# Mutating a minibinder against peptide methionine sulfoxide reductase

The target was peptide methionine sulfoxide reductase from an unclassified Devosia.

Target sequence: MDTSPSAVWSALSRWPLGYFTATYSGRRYGVTRTVLTAGRSMKLWAEELGGNDRISLNIYAPPSGDPTLKPCEMPIDKVTAFVLGARPEPSAAPPR

Starting binder sequence: MQVWAHAYEVNGEMYVNVVVIDEDDMMIERYDKDGKLVKVIPPSDKFKVKPKKVGDKLKIKVKAKDGRVVELPIPTNKVDIIVKEVVN

Predicted starting complex, target first:
Amino acid sequence: MDTSPSAVWSALSRWPLGYFTATYSGRRYGVTRTVLTAGRSMKLWAEELGGNDRISLNIYAPPSGDPTLKPCEMPIDKVTAFVLGARPEPSAAPPR
Amino acid sequence: MQVWAHAYEVNGEMYVNVVVIDEDDMMIERYDKDGKLVKVIPPSDKFKVKPKKVGDKLKIKVKAKDGRVVELPIPTNKVDIIVKEVVN
Repeated sequence: MDTSPSAVWSALSRWPLGYFTATYSGRRYGVTRTVLTAGRSMKLWAEELGGNDRISLNIYAPPSGDPTLKPCEMPIDKVTAFVLGARPEPSAAPPR
Repeated sequence: MQVWAHAYEVNGEMYVNVVVIDEDDMMIERYDKDGKLVKVIPPSDKFKVKPKKVGDKLKIKVKAKDGRVVELPIPTNKVDIIVKEVVN
């Protein structure tokens, strides 16, 4: 099982931009993903809906070499597990 | 600047998350169905969020420091996600 920053980057690249909801370990999260620096960096923020859990990270992909994952005041294993285990929810309608 | 509003239900109670995204800046504020601030995640002084209850909706006004303004309605009696963007 690949838990590297490259695996995190790949998973995040498949997620919606902006705001969406996701499930992780049976809990619901509101998730915000933004892309900066012409697509070479991403910021993710997630908060549990009705709970106290939160996820915060930045990740950078240089032109060469592996991405660098930078959690914000939390363990790297936590943010890695969230990104690799969370499932974005299908939208009933696209955002307007 | 994008402003998202998400009306959702937890244990029979409705809440509204207001998410402001502007380049590197992001702010989330959670309100109850009556427009009362419940939580700020993380706090930011770059945006001001003012909800106003109008019937079964909240009218959300978000103002950036540079004067940009977004207003959008969000129902408080059903689940919904709405986004509005202001271009420069």

All structures were computed, and every effect on binding was inferred from those models rather than measured.

Design 1. K53R/V79F came out ahead of the starting binder in the prediction and became the template, the design on which further mutations were made. Neither binder position 53, in strand 5, nor position 79, in a loop, held a steady contact with the target before or after. However, the neighbouring binder residue D80 gained a salt bridge to target R28. The phenylalanine may have helped position that loop, but this design did not separate the two mutations.

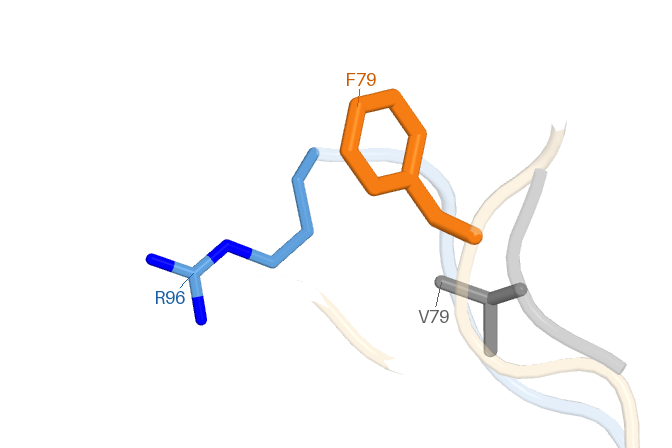
Binder mutation V79F with target R96, showing the old side chain in gray, the new one in orange and the target residue in blue. Dashes in these pictures mark polar contacts in a single prediction; only those that persist from model to model count as bonds in the text.

Design 2. N17S/F79V was predicted to destabilize the complex and was dropped. In strand 2, binder N17 had hydrogen-bonded to target Y19, whereas the shorter serine only grazed target E47. Position 79, restored to valine, still made no lasting contact. The binder shifted and, despite some new packing, lost the salt bridges from its K39 and D80 to target E47 and R28, respectively. The D80 bridge had thus come and gone with F79, which suggested a link, although either mutation could have caused the setback.

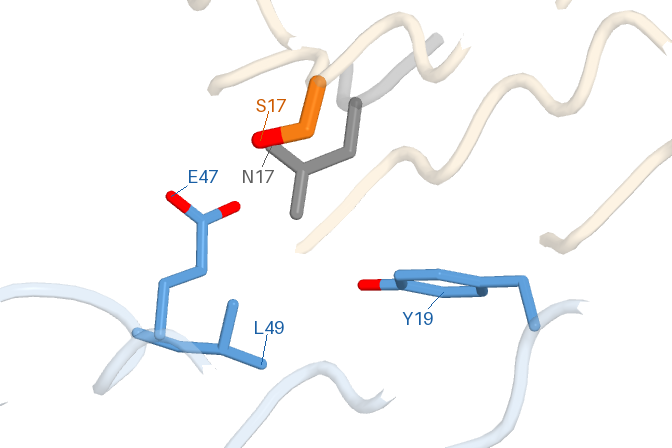
Binder mutation N17S with target Y19, E47 and L49.

Design 3. E9N left predicted affinity about the same, and the template kept E9. The backbone of this strand 1 residue had hydrogen-bonded to target R28 in the starting complex, but neither the template's glutamate nor the new asparagine engaged the target consistently. The negative charge appeared dispensable.

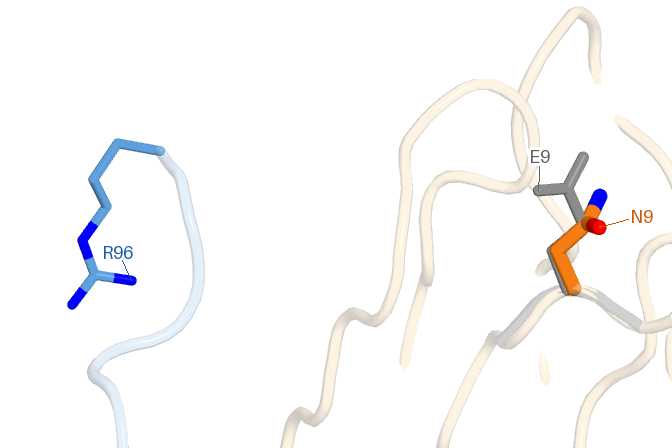
Binder mutation E9N with target R96.

Design 4. P42K was expected to enhance affinity and was carried forward. The template's proline, in strand 4, no longer held its original contact with target W45, while the lysine packed against that ring. Lysine has a long hydrocarbon stem that can lie across an aromatic surface, a plausible source of the gain. Next door, binder I41 regained packing against target E47, although binder N17 lost its hydrogen bond to target Y19.

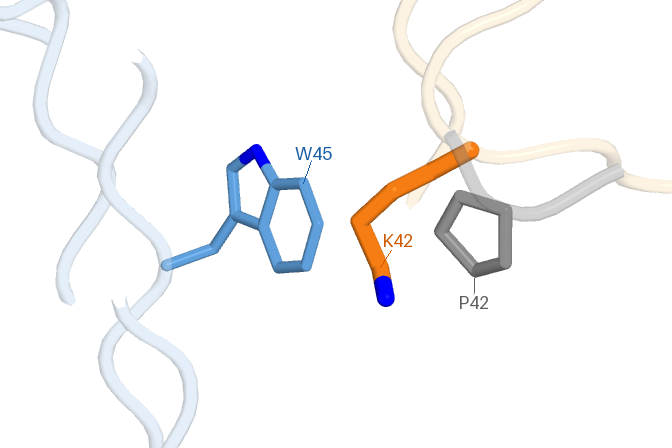
Binder mutation P42K with target W45.

Design 5. W4Y/E23K/I41L was predicted to stabilize the complex, and all three mutations entered the template. In strand 1, binder Y4 covered target G18 and Y19 as the tryptophan had. Binder loop residue 23 only brushed target L36 with either charge. In strand 4, binder L41 kept the isoleucine's contact with target E47 but not with W45. Target E47 also exchanged a salt bridge with binder R30 for a hydrogen bond with binder N17. These exchanges did not clearly explain the gain, and no single mutation could be credited.

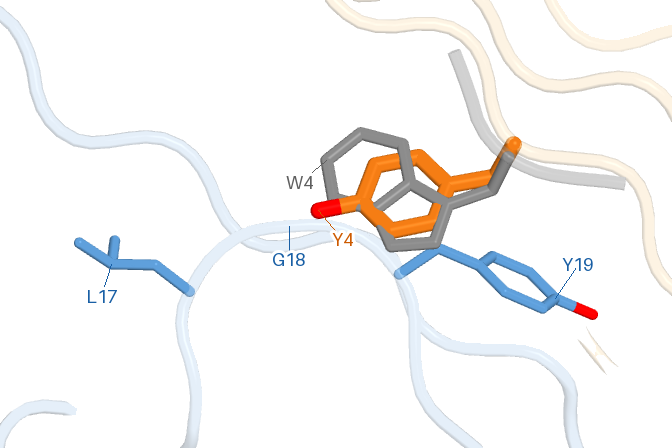
Binder mutation W4Y with target L17, G18 and Y19.

Design 6. D24S fell far behind in the prediction, so the template stayed unchanged. Binder D24 had rested against target L36 from a loop. With serine there, the binder could not be placed reliably on the target, leaving no trustworthy contacts to explain the loss. Such a result gave little basis for deciding what chemistry the position needed.

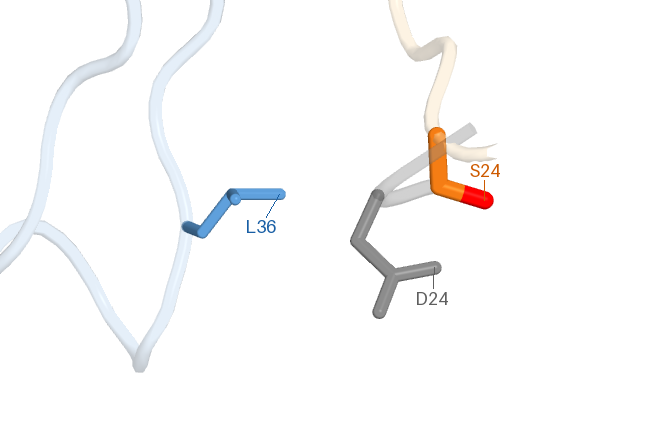
Binder mutation D24S with target L36, the variant superimposed on the template's pose.

Design 7. V19A made little difference to the predicted stability of the complex and was not adopted. Both valine and alanine at this strand 2 position of the binder packed against the ring of target Y19. A single methyl group seemed sufficient to maintain the contact.

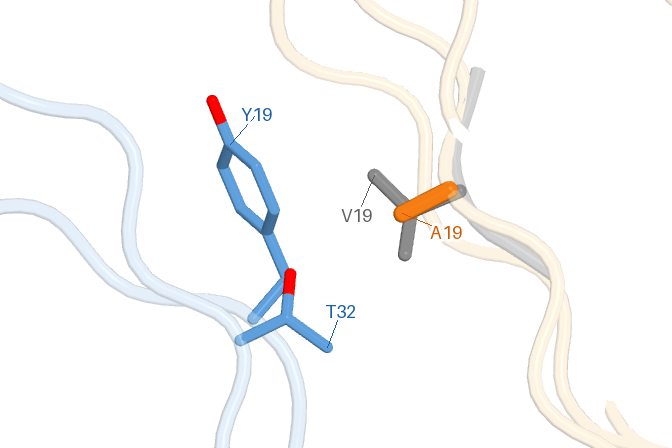
Binder mutation V19A with target Y19 and T32.

Design 8. H6V/D24W was expected to reduce affinity sharply and was discarded. Binder H6, in strand 1, had both packed against and hydrogen-bonded to target Y19, and valine preserved only the packing. Tryptophan at binder position 24 touched target L36, as aspartate had. Binder I21 lost target T34, and new contacts, including hydrogen bonds from binder Y4 and R30 to the target backbone, did not compensate. Loss of the histidine's hydrogen bond was a reasonable suspect, but so was the added bulk in the loop.

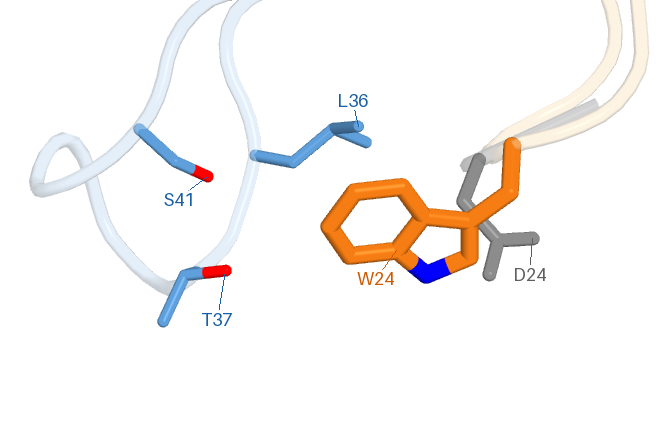
Binder mutation D24W with target L36, T37 and S41.

Design 9. K84M came out level with the template in the prediction and was not kept. Binder K84, in strand 8, had leaned on target P95, while methionine found no steady partner. That contact near the end of the target chain therefore seemed to contribute little.

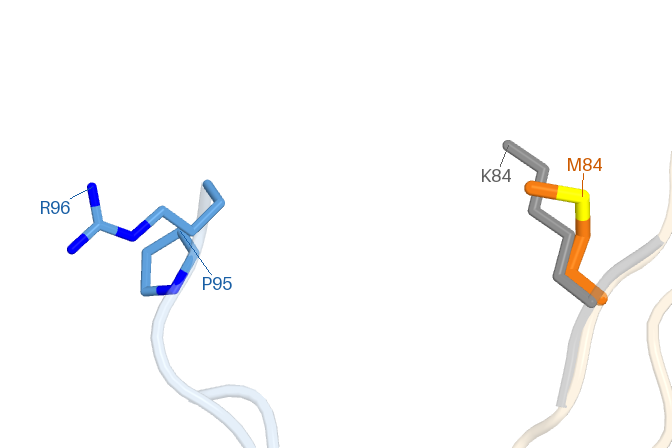
Binder mutation K84M with target P95 and R96.

Design 10. Y4K/H6S was expected to hurt binding, and the template was retained. Both of these strand 1 rings had packed on target Y19, with binder Y4 also covering target G18 and binder H6 supplying a hydrogen bond. Without them the binder adopted a different pose. Its K4 formed a salt bridge with target E47 and a hydrogen bond to the backbone of target E48, while its S6 only skimmed target Y19, T32 and E47. The new polar contacts apparently could not replace the fit of the two rings.

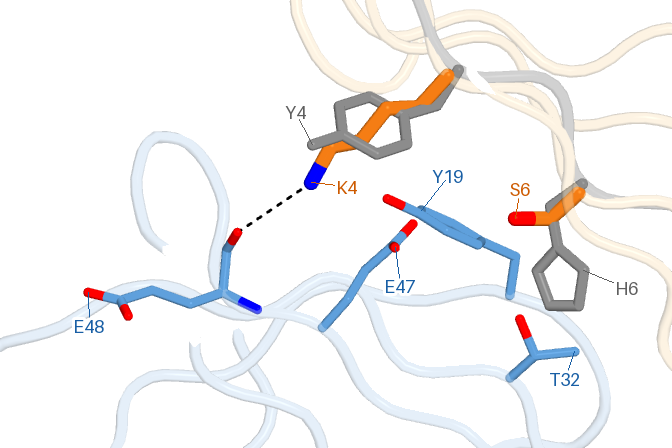
Binder mutations Y4K/H6S with target Y19, T32, E47 and E48, the template binder superimposed on the new pose.

Design 11. N17I/D24S had no clear effect on predicted affinity and was not carried forward. Binder I17 packed against target E47 in place of the asparagine's hydrogen bond, and binder S24 kept the loop's contact with target L36. Since D24S alone had fared so poorly in design 6, either the isoleucine compensated or that earlier result partly reflected uncertainty in the prediction. In either case, aspartate was not strictly required.

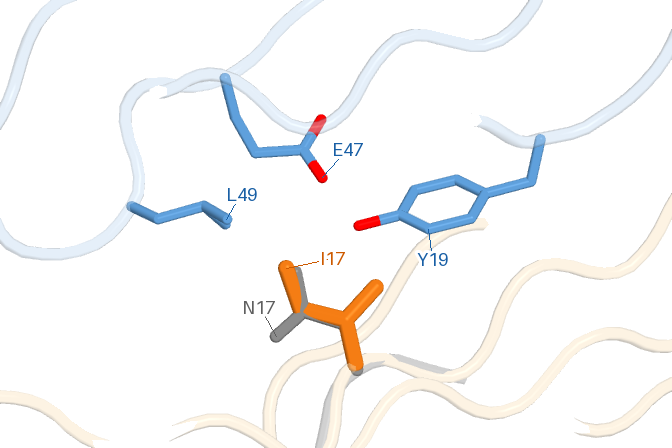
Binder mutation N17I with target Y19, E47 and L49.

Design 12. Y4V was predicted to destabilize the complex greatly and was rejected. Valine still reached target Y19 but no longer covered G18. The binder shifted, its I21 lost target G18 and T34, and its D80 lost the salt bridge to target R28, though other contacts formed around target E47, L49 and G51. Glycine leaves the backbone exposed, offering a surface on which a flat ring can lie. Tryptophan and tyrosine had both covered it, so an aromatic residue here probably helped hold the whole pose.

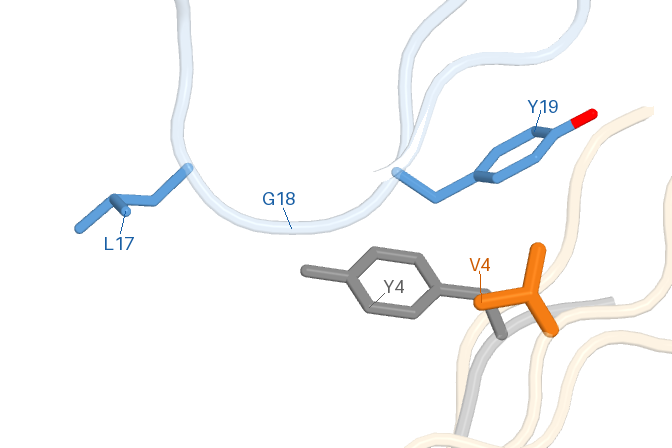
Binder mutation Y4V with target L17, G18 and Y19.

Design 13. M26R/I28M/I82L came out far behind the template in the prediction and was set aside. In strand 3, binder M26 had packed on target T32, whereas arginine made only glancing contacts with target T32, T34, K43 and W45. Binder M28 preserved the packing on target W45, but binder L82, in strand 8, lost the isoleucine's contact with target Y19. The pose moved, and the hydrogen bond from binder N17 to target E47 disappeared. Lost hydrophobic packing and a positive charge near target K43 were both possible causes.

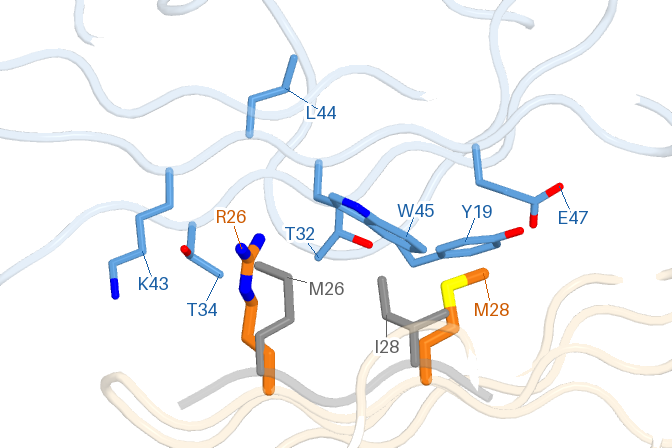
Binder mutations M26R/I28M with target Y19, T32, T34, K43, L44, W45 and E47.

Design 14. V10T/I28R/K84W was expected to reduce affinity and was not adopted. Binder T10, in strand 1, still packed on target G50, and binder W84 on target P95. At binder position 28, isoleucine had contacted only target W45. Arginine kept that contact and added packing on target Y19, hydrogen bonds to target T32 and the G30 backbone, and a salt bridge to target E47. The contacts alone did not explain the loss. Stripping water from the arginine may have cost more than its bonds repaid, or the other mutations may have been responsible.

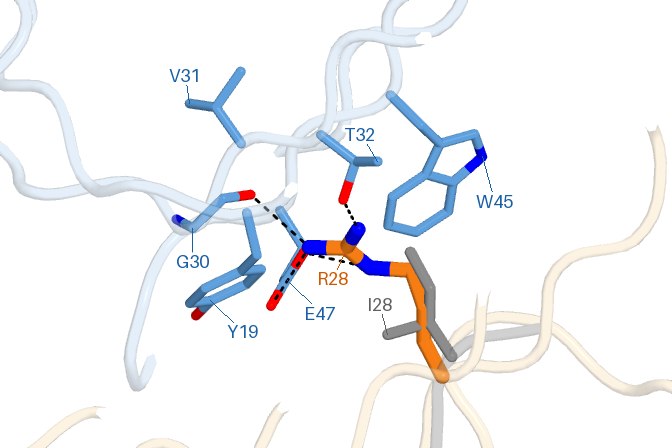
Binder mutation I28R with target Y19, G30, V31, T32, W45 and E47.

Design 15. K42H was predicted to neither help nor hurt appreciably, so lysine stayed. The binder's histidine packed on target W45 and also reached target K43. The similar showing of two quite different side chains suggested that contact with the tryptophan mattered more than a full positive charge.

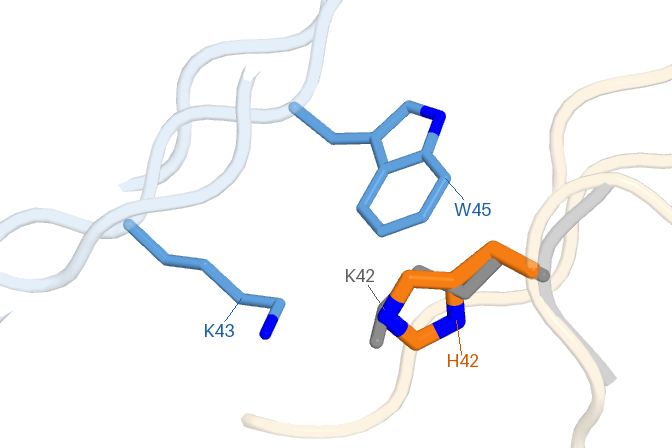
Binder mutation K42H with target K43 and W45.

Design 16. M26Y/D80Y/K84L was expected to hurt binding severely and was dropped. In the template, binder M26 had packed on target T32, binder D80 had paired with target R28, and binder K84 had touched target P95. No dependable arrangement emerged for the mutant complex. Because position 84 had tolerated methionine, crowding at position 26 or removal of the charge at position 80 seemed likelier causes, though neither was tested alone.

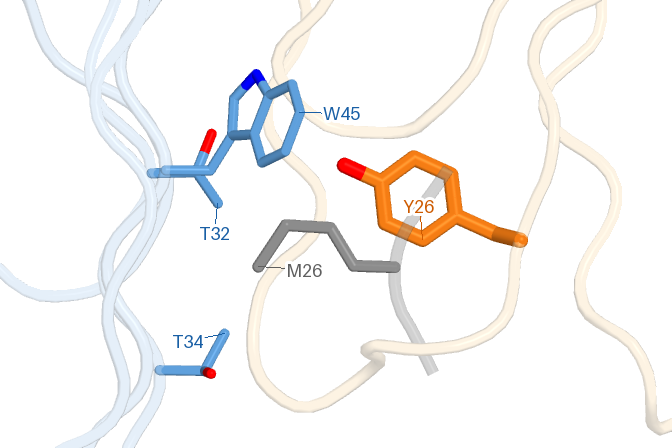
Binder mutation M26Y with target T32, T34 and W45, the variant superimposed on the template's pose.

Design 17. With Y8V, the complex was predicted to be much less stable, and the template kept its tyrosine. Binder Y8, in strand 1, had packed against L49 in a target loop. Valine may have been too short to supply that hydrophobic contact, but the mutant's placement was too uncertain to confirm this.

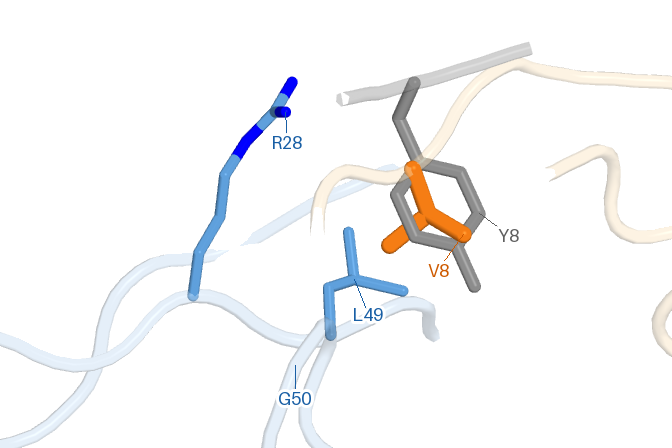
Binder mutation Y8V with target R28, L49 and G50, the variant superimposed on the template's pose.

The best binder overall was design 5, carrying W4Y/E23K/I41L/P42K/K53R/V79F. It came out far ahead of the starting binder in the prediction, and its interface was modelled with confidence.

Final binder sequence: MQVYAHAYEVNGEMYVNVVVIDKDDMMIERYDKDGKLVKVLKPSDKFKVKPKRVGDKLKIKVKAKDGRVVELPIPTNKFDIIVKEVVN

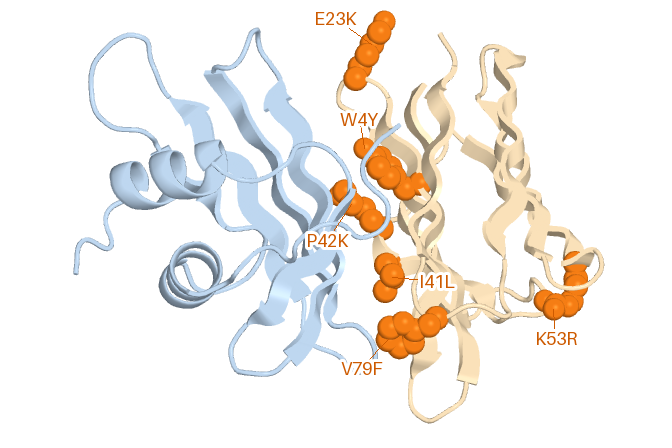
The whole final complex, with the target in pale blue, the binder in pale orange and side chains that differ from the start as orange spheres.

Against this target, the predictions favored a row of rings along binder strand 1: an aromatic residue at position 4 over target G18 and Y19, H6 hydrogen-bonded to target Y19, and Y8 against target L49. Single mutations supported positions 4 and 8, whereas H6 was only changed alongside other residues. The favored designs also kept hydrophobic binder residues I21, M26, I28 and I82 against the target surface formed by G18, Y19, T32, T34 and W45, and paired binder D80 with target R28, though none of these was tested alone. At binder position 42, the predictions preferred a side chain that reached target W45, with lysine and histidine serving about equally.

The binder tolerated E9N, V19A and K84M, while the evidence at position 24 was mixed. The predictions argued most directly against shrinking Y4 or Y8 to valine, and more tentatively against placing arginine at binder position 26 or 28. They favored preserving the ring and hydrophobic packing, and extra hydrogen bonds or salt bridges were no assurance of better predicted binding.